# Design review of a minibinder against a methyltransferase DNA-binding domain

The binder covers a surface formed by two helices near the target's N terminus, the loop between them and the C-terminal tail. Small and nonpolar side chains make up much of this patch, with acidic residues around it. The target is a Microbacteriaceae protein containing a methylated-DNA-[protein]-cysteine S-methyltransferase DNA-binding domain.

Target sequence: MDEDFIEGVHAVVEGVPPGHVIAYSQVAALIGSRSARGVGRVMRYYGSALPWWRVVRSDGVVPAERAARAAAHYDAEGTPYTVTANGLRLGRAAFTD

Starting 63-residue binder: DDEEDSKQAKELFKILLHRNPGSIFKFKWKDFKKFFKKYKKKYGPIKSKKSKDEFLEAFKKAQ

This is the structural model for those sequences.
Amino acid sequence: MDEDFIEGVHAVVEGVPPGHVIAYSQVAALIGSRSARGVGRVMRYYGSALPWWRVVRSDGVVPAERAARAAAHYDAEGTPYTVTANGLRLGRAAFTD
Amino acid sequence: DDEEDSKQAKELFKILLHRNPGSIFKFKWKDFKKFFKKYKKKYGPIKSKKSKDEFLEAFKKAQ
Repeated sequence: MDEDFIEGVHAVVEGVPPGHVIAYSQVAALIGSRSARGVGRVMRYYGSALPWWRVVRSDGVVPAERAARAAAHYDAEGTPYTVTANGLRLGRAAFTD
Repeated sequence: DDEEDSKQAKELFKILLHRNPGSIFKFKWKDFKKFFKKYKKKYGPIKSKKSKDEFLEAFKKAQ
């Protein structure tokens, strides 16, 4: 993977404040890229060292296999979300637009 | 040297975004990194709390 791209993802994701989330496409945009898929790949390889729960889909959906771990972080940080049948969904107020 | 600058730039960017949570989409990493390098070249090291605050304010004003 491109080192400059990885650096940019780290910089943006680590900058997302507690209680807030950002979409993959928004991370890409802030580093001058169109590659939301590339952001997802960086998060898969390096995400354990990053606040990965703060990077979500634009529709706010977090799938069931990550929902419990993400919810623990959201509870600790005061991030608004609702529990769904298939996981959880971030409240609109959690996004920093 | 480049590694140290990258680390410092990321630290300062994190501070900027945490201080301005409603505005994080205004601040692009590429612009910040470029400004950081130019600022350091012109004014020297950014070491003290005061110089860090001055740098961040200068960046925000340039936007």

All structures and binding effects described here are computed and would need confirming by experiment. Each trial makes substitutions in the baseline, meaning the best binder so far.

Trial 1. Relative to the baseline, Lys28→Met leaves the predicted association with the target about the same. Either side chain at this loop position rests against target Leu30, which suggests that the contact uses the hydrocarbon stem and has little need of the charge. Lys28 stays.

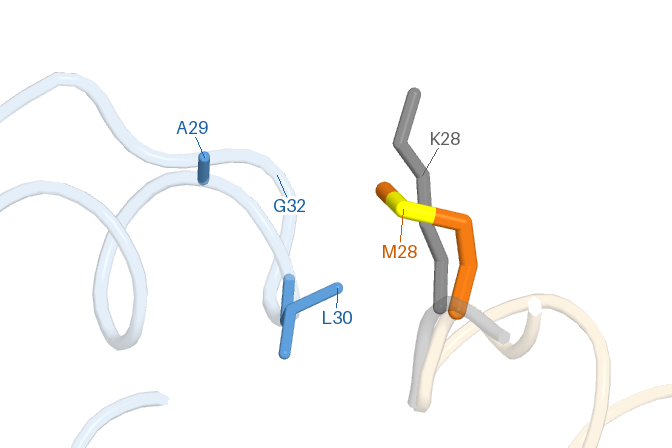
Lys28→Met beside target Ala29, Leu30 and Gly32, with the old side chain gray, the new one orange and target residues blue. Each close-up shows one of several predicted models, with close polar atoms joined by dashes; the text follows the consensus of the predictions, so the two can differ.

Trial 2. Phe25→Leu gives a better predicted binder. In the binder's loop, phenylalanine meets target Ile22, Gln26, Leu30, Thr96 and Asp97. Leucine keeps all but Leu30, and neighboring binder Ile24 gains a contact with target Val16. The smaller, more flexible side chain may fit better between the target's helix and tail. Leu25 enters the baseline.

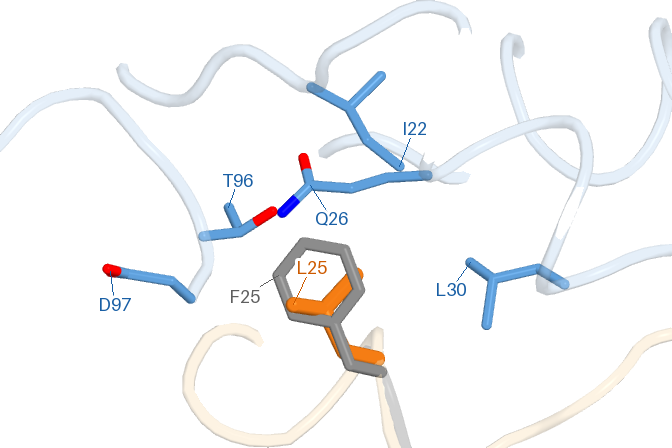
Phe25→Leu among target Ile22, Gln26, Leu30, Thr96 and Asp97.

Trial 3. Grafting Leu17→Met onto the baseline improves its modelled grip on the target. Both residues reach from the binder's first helix to target Gly15, and the contact between binder Ile24 and target Val16 disappears. The contacts do not explain the gain, though unbranched methionine may lie more easily over the backbone that glycine leaves exposed. Met17 is carried forward.

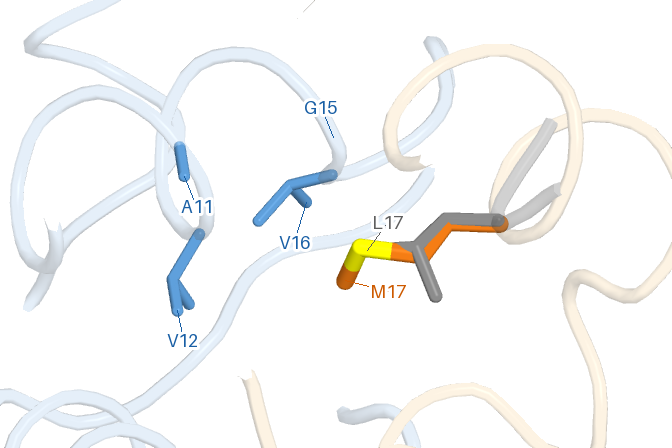
Leu17→Met near target Ala11, Val12, Gly15 and Val16.

Trial 4. The variant with Ser6→Glu, Leu25→Val and Lys30→Arg is predicted to lower affinity sharply. In the first helix, binder Ser6 trades its hydrogen bond to target Glu7 for a negative charge close to that acid. The shorter Val25 loses target Ile22, while binder position 30 remains peripheral. Repulsion and lost packing are both plausible causes, and the baseline stands.

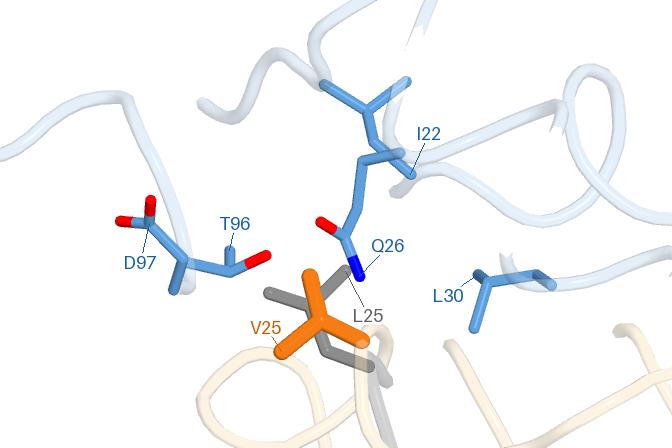
Leu25→Val with target Ile22, Gln26, Leu30, Thr96 and Asp97.

Trial 5. Compared with the baseline, Lys10→Arg makes little difference to the computed association. Both long, positive side chains lie against target Ala11 from the first helix. Binder Ile24 regains target Val16 without evident benefit, and Lys10 is retained.

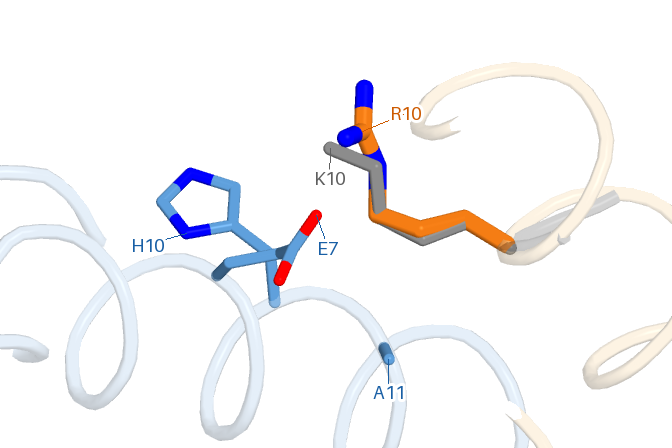
Lys10→Arg near target Glu7, His10 and Ala11.

Trial 6. Met17→Leu, Phe27→Leu and Lys33→Asn together make a much worse predicted binder. The substitutions undo the earlier gain over target Gly15, shrink a loop residue that grazes target Leu30, and remove the lysine that pairs with target Glu7. The complex cannot be modelled reliably, so there are no new contacts to interpret. None is kept.

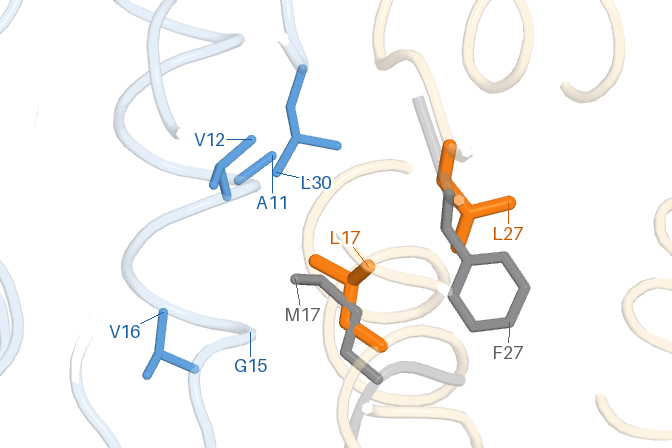
Met17→Leu and Phe27→Leu with target Ala11, Val12, Gly15, Val16 and Leu30.

Trial 7. Introducing Lys10→Arg, Leu25→Gly and Trp29→Tyr greatly loosens the baseline's predicted grip. In the second helix, Tyr29 preserves tryptophan's contacts with target Glu7, Gly8 and Ala11 and its backbone hydrogen bond to target Leu30, and adds a hydrogen bond to Glu7. Gly25 gives up leucine's packing around target Ile22 and Gln26. Since Arg10 is neutral alone, the missing leucine or smaller ring probably accounts for the loss. The baseline is unchanged.

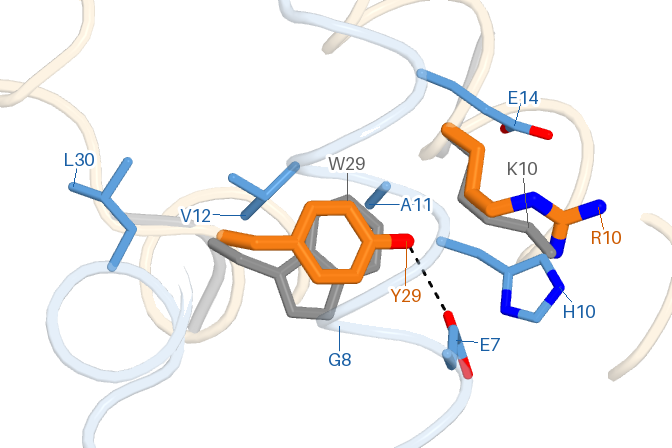
Trp29→Tyr and Lys10→Arg near target Glu7, Gly8, Ala11 and Leu30.

Trial 8. The Lys33→Asn variant has a much lower computed affinity. Lysine, in the second helix, lies along target Glu7 and forms a salt bridge with it, whereas asparagine hardly reaches it. The cost could come from the lost contact, from asparagine's poor suitability for a helix, or both. Lys33 stays.

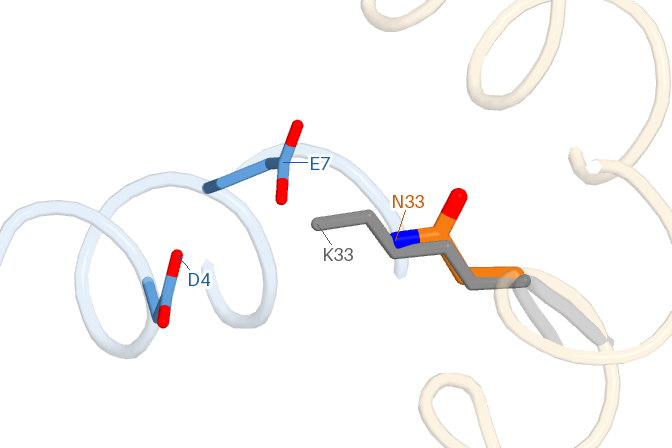
Lys33→Asn opposite target Asp4 and Glu7.

Trial 9. Relative to the baseline, Pro21→Ile, Ile24→Thr and Lys33→Phe greatly weaken the predicted association. In the loop, Ile21 adds target His20 and Thr96, and binder Gly22 gains a backbone hydrogen bond to Thr96. However, Thr24 loses target Pro17 and Thr96, binder Leu25 leaves target Ile22 and Gln26, and Phe33 finds no lasting partner. The loop appears to shift at the expense of its existing packing, and the variant is dropped.

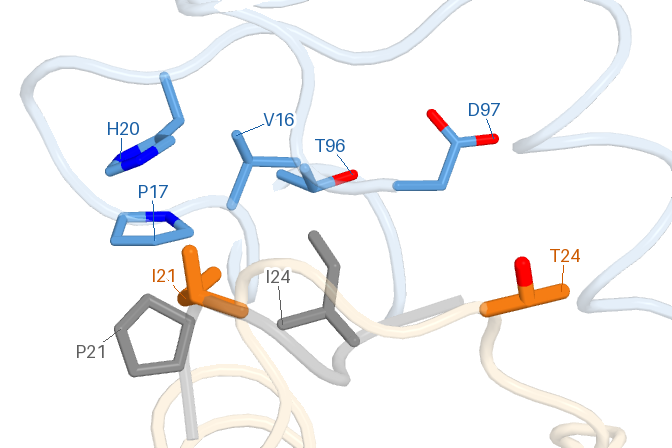
Pro21→Ile and Ile24→Thr with target Val16, Pro17, His20, Thr96 and Asp97.

Trial 10. Phe13→Leu, Leu25→Glu and Lys30→Arg yield a far worse binder in the prediction. In the first helix, Leu13 keeps target Ala11 but loses Val12, and in the second, Arg30 makes no stable contact. Glu25 abandons leucine's site, perhaps because a carboxylate is unwelcome between nonpolar Ile22 and acidic Asp97 of the target. The effects cannot be separated, and none of the substitutions is adopted.

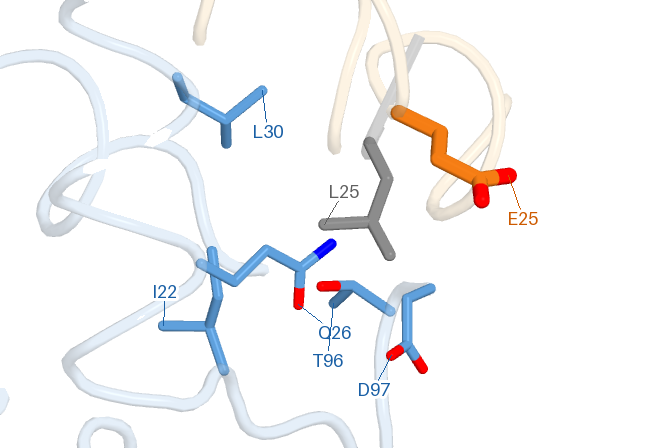
Leu25→Glu with target Ile22, Gln26, Leu30, Thr96 and Asp97.

Trial 11. Grafting Ile24→Val, Leu25→Phe and Lys30→Gln onto the baseline loosens its modelled grip considerably. Val24 holds target Thr96 but falls short of Pro17, and Phe25, already less favored than leucine, lacks leucine's contact with target Thr96. Gln30 stays at the margin, so poorer loop packing is the likeliest explanation. The baseline stands.

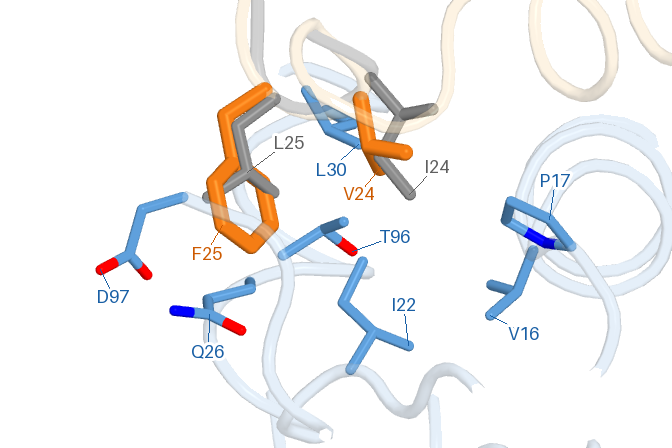
Leu25→Phe and Ile24→Val near target Pro17, Ile22, Gln26, Thr96 and Asp97.

Trial 12. The Phe13→Gln variant is expected to lose much affinity. Phenylalanine covers target Ala11 and Val12, and with glutamine the binder's placement becomes uncertain. A polar amide is presumably a poor replacement for a ring on this nonpolar patch. The substitution is discarded.

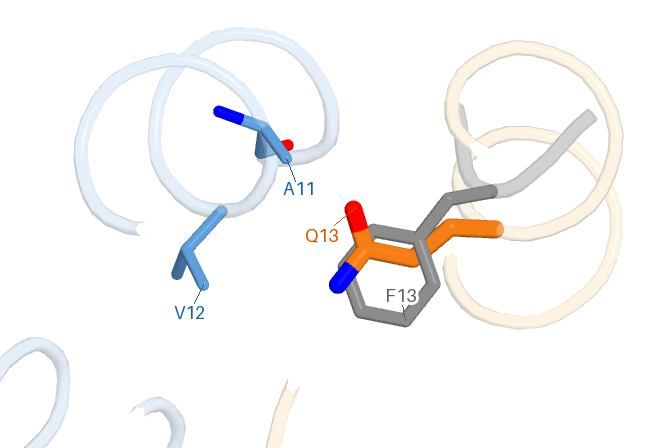
Phe13→Gln beside target Ala11 and Val12.

Trial 13. Against the baseline, Asp1→Ser, Phe13→Tyr and Lys30→Gln strengthen the predicted association. Tyr13 covers target Ala11 and Val12 as phenylalanine does. Binder position 1 has no lasting contact before or after, and position 30 still only brushes target Leu30 and Ile31. The contacts do not reveal which substitution helps, and all three join the baseline.

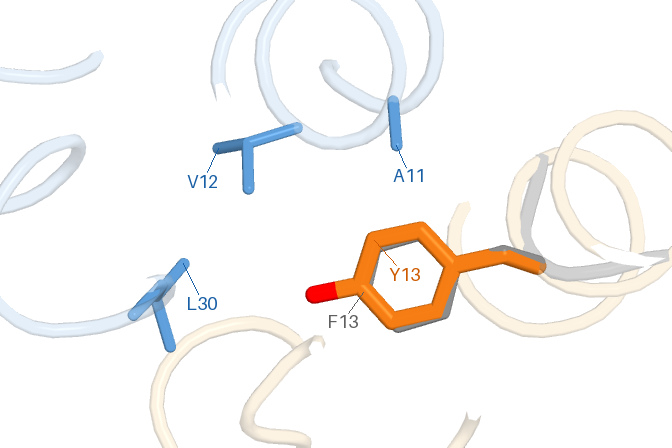
Phe13→Tyr with target Ala11, Val12 and Leu30.

Trial 14. Lys10→Asn, Leu25→Thr and Lys33→Tyr produce a much poorer predicted binder. Asn10 still meets target Ala11, but the small, polar Thr25 loses target Ile22 and only skims the remaining site. Tyr33 supplies nothing in place of the salt bridge to target Glu7. Any of the three may contribute, and none is kept.

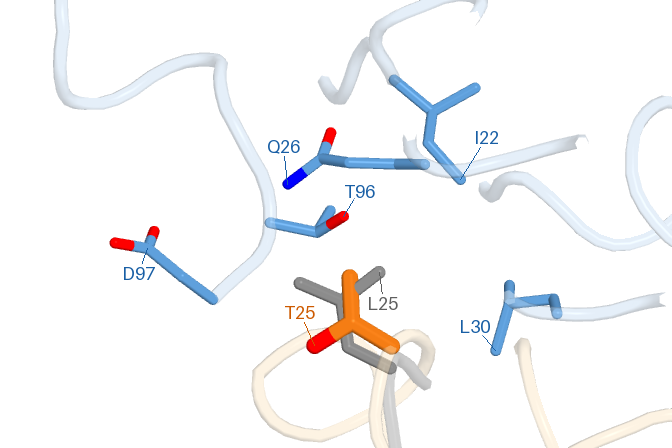
Leu25→Thr among target Ile22, Gln26, Leu30, Thr96 and Asp97.

Trial 15. Adding Lys14→Arg to the baseline leaves its computed grip essentially unchanged. From the first helix, arginine settles against target Glu14 and Gly15, which lysine scarcely reaches. The extra contact brings no apparent advantage, so Lys14 remains.

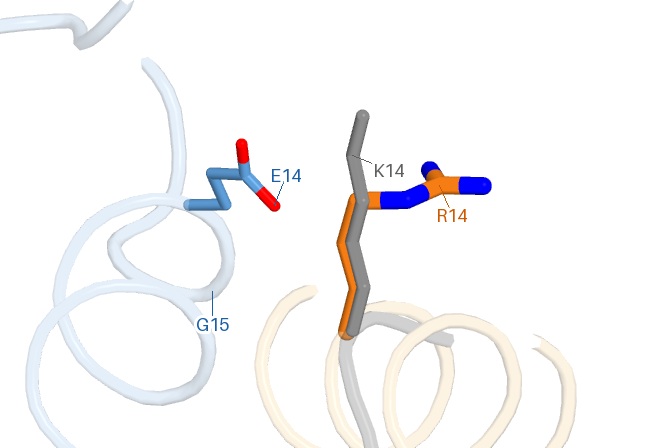
Lys14→Arg beside target Glu14 and Gly15.

Trial 16. The Phe27→Glu variant is predicted to lower affinity greatly. Both residues only graze target Leu30, so direct contacts do not explain the result. Phenylalanine may support the binder's own loop, or the added negative charge may be unfavorable near an acidic target. Phe27 stays.

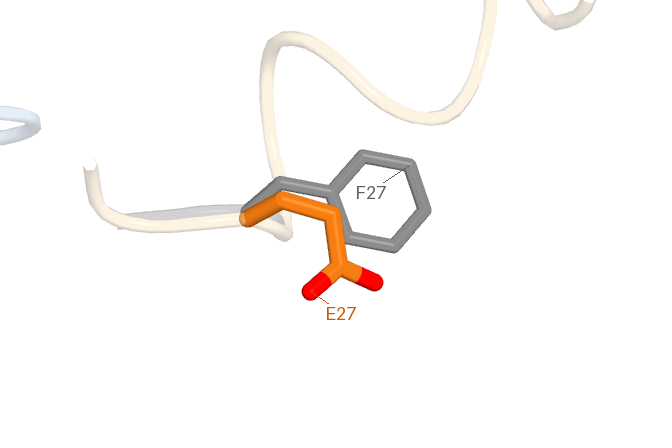
Phe27→Glu, with no target residue near enough to be drawn.

Trial 17. Relative to the baseline, Lys33→Leu does not appreciably alter the modelled association. Leucine gives up the salt bridge and hardly meets target Glu7, so the bridge appears dispensable in this baseline. Lysine and leucine both favor helices, which could explain the contrast with asparagine, although trial 8 uses an earlier baseline. Lys33 is retained.

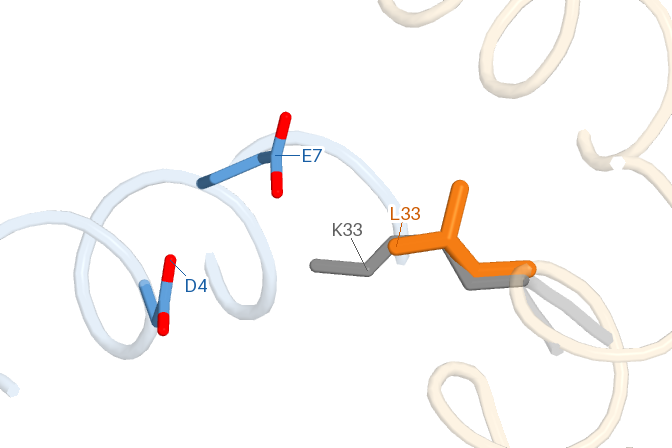
Lys33→Leu opposite target Asp4 and Glu7.

Trial 18. Tyr13→His, Met17→Gln and Gln30→Arg give a worse predicted binder. His13 exchanges packing on target Ala11 and Val12 for a hydrogen bond to the Ala11 backbone. Gln17 still covers target Gly15, and Arg30 forms a backbone hydrogen bond with target Leu30. The new polar contacts seem not to repay the loss of nonpolar ones, and the baseline stands.

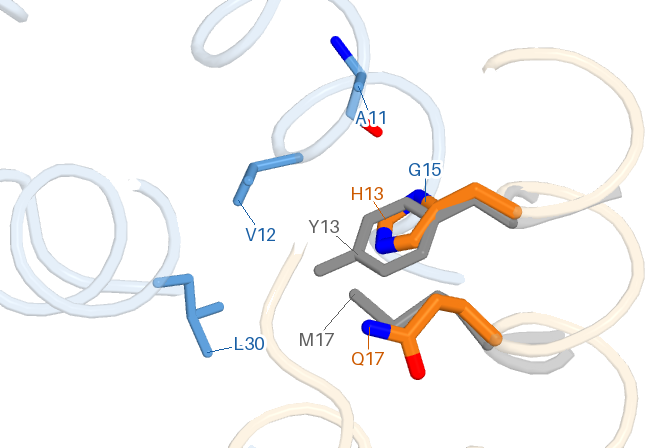
Tyr13→His and Met17→Gln near target Ala11, Val12, Gly15 and Leu30.

The best design overall comes from trial 13. It carries Asp1→Ser, Phe13→Tyr, Leu17→Met, Phe25→Leu and Lys30→Gln, has a confidently modelled interface, and is predicted to bind far better than the starting design.

Final sequence: SDEEDSKQAKELYKILMHRNPGSILKFKWQDFKKFFKKYKKKYGPIKSKKSKDEFLEAFKKAQ

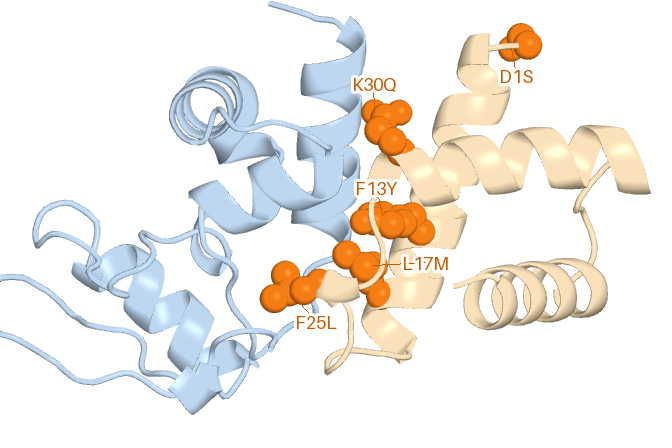
The final complex, with the target pale blue, the binder pale orange and side chains that differ from the start as orange spheres.

For this target, the predictions favor well-fitted nonpolar side chains on the binder: tyrosine or phenylalanine at 13 over target Ala11 and Val12, methionine at 17 over target Gly15, and leucine at 25 against target Ile22 and Gln26. They also favor keeping binder Phe27 despite its slight contact. Binder Ser6, His18, Pro21, Ile24 and Trp29 supply much of the remaining interface, though none is tested alone. Binder positions 10 and 14 accept lysine or arginine, 28 accepts lysine or methionine, and 33 accepts lysine or leucine.

The clearest things to avoid in the binder are glutamine at 13, glutamate at 27 and asparagine at 33. Combined substitutions also argue, less directly, against small or polar residues at 25, shorter ones at 24, and an acid at 6 facing target Glu7.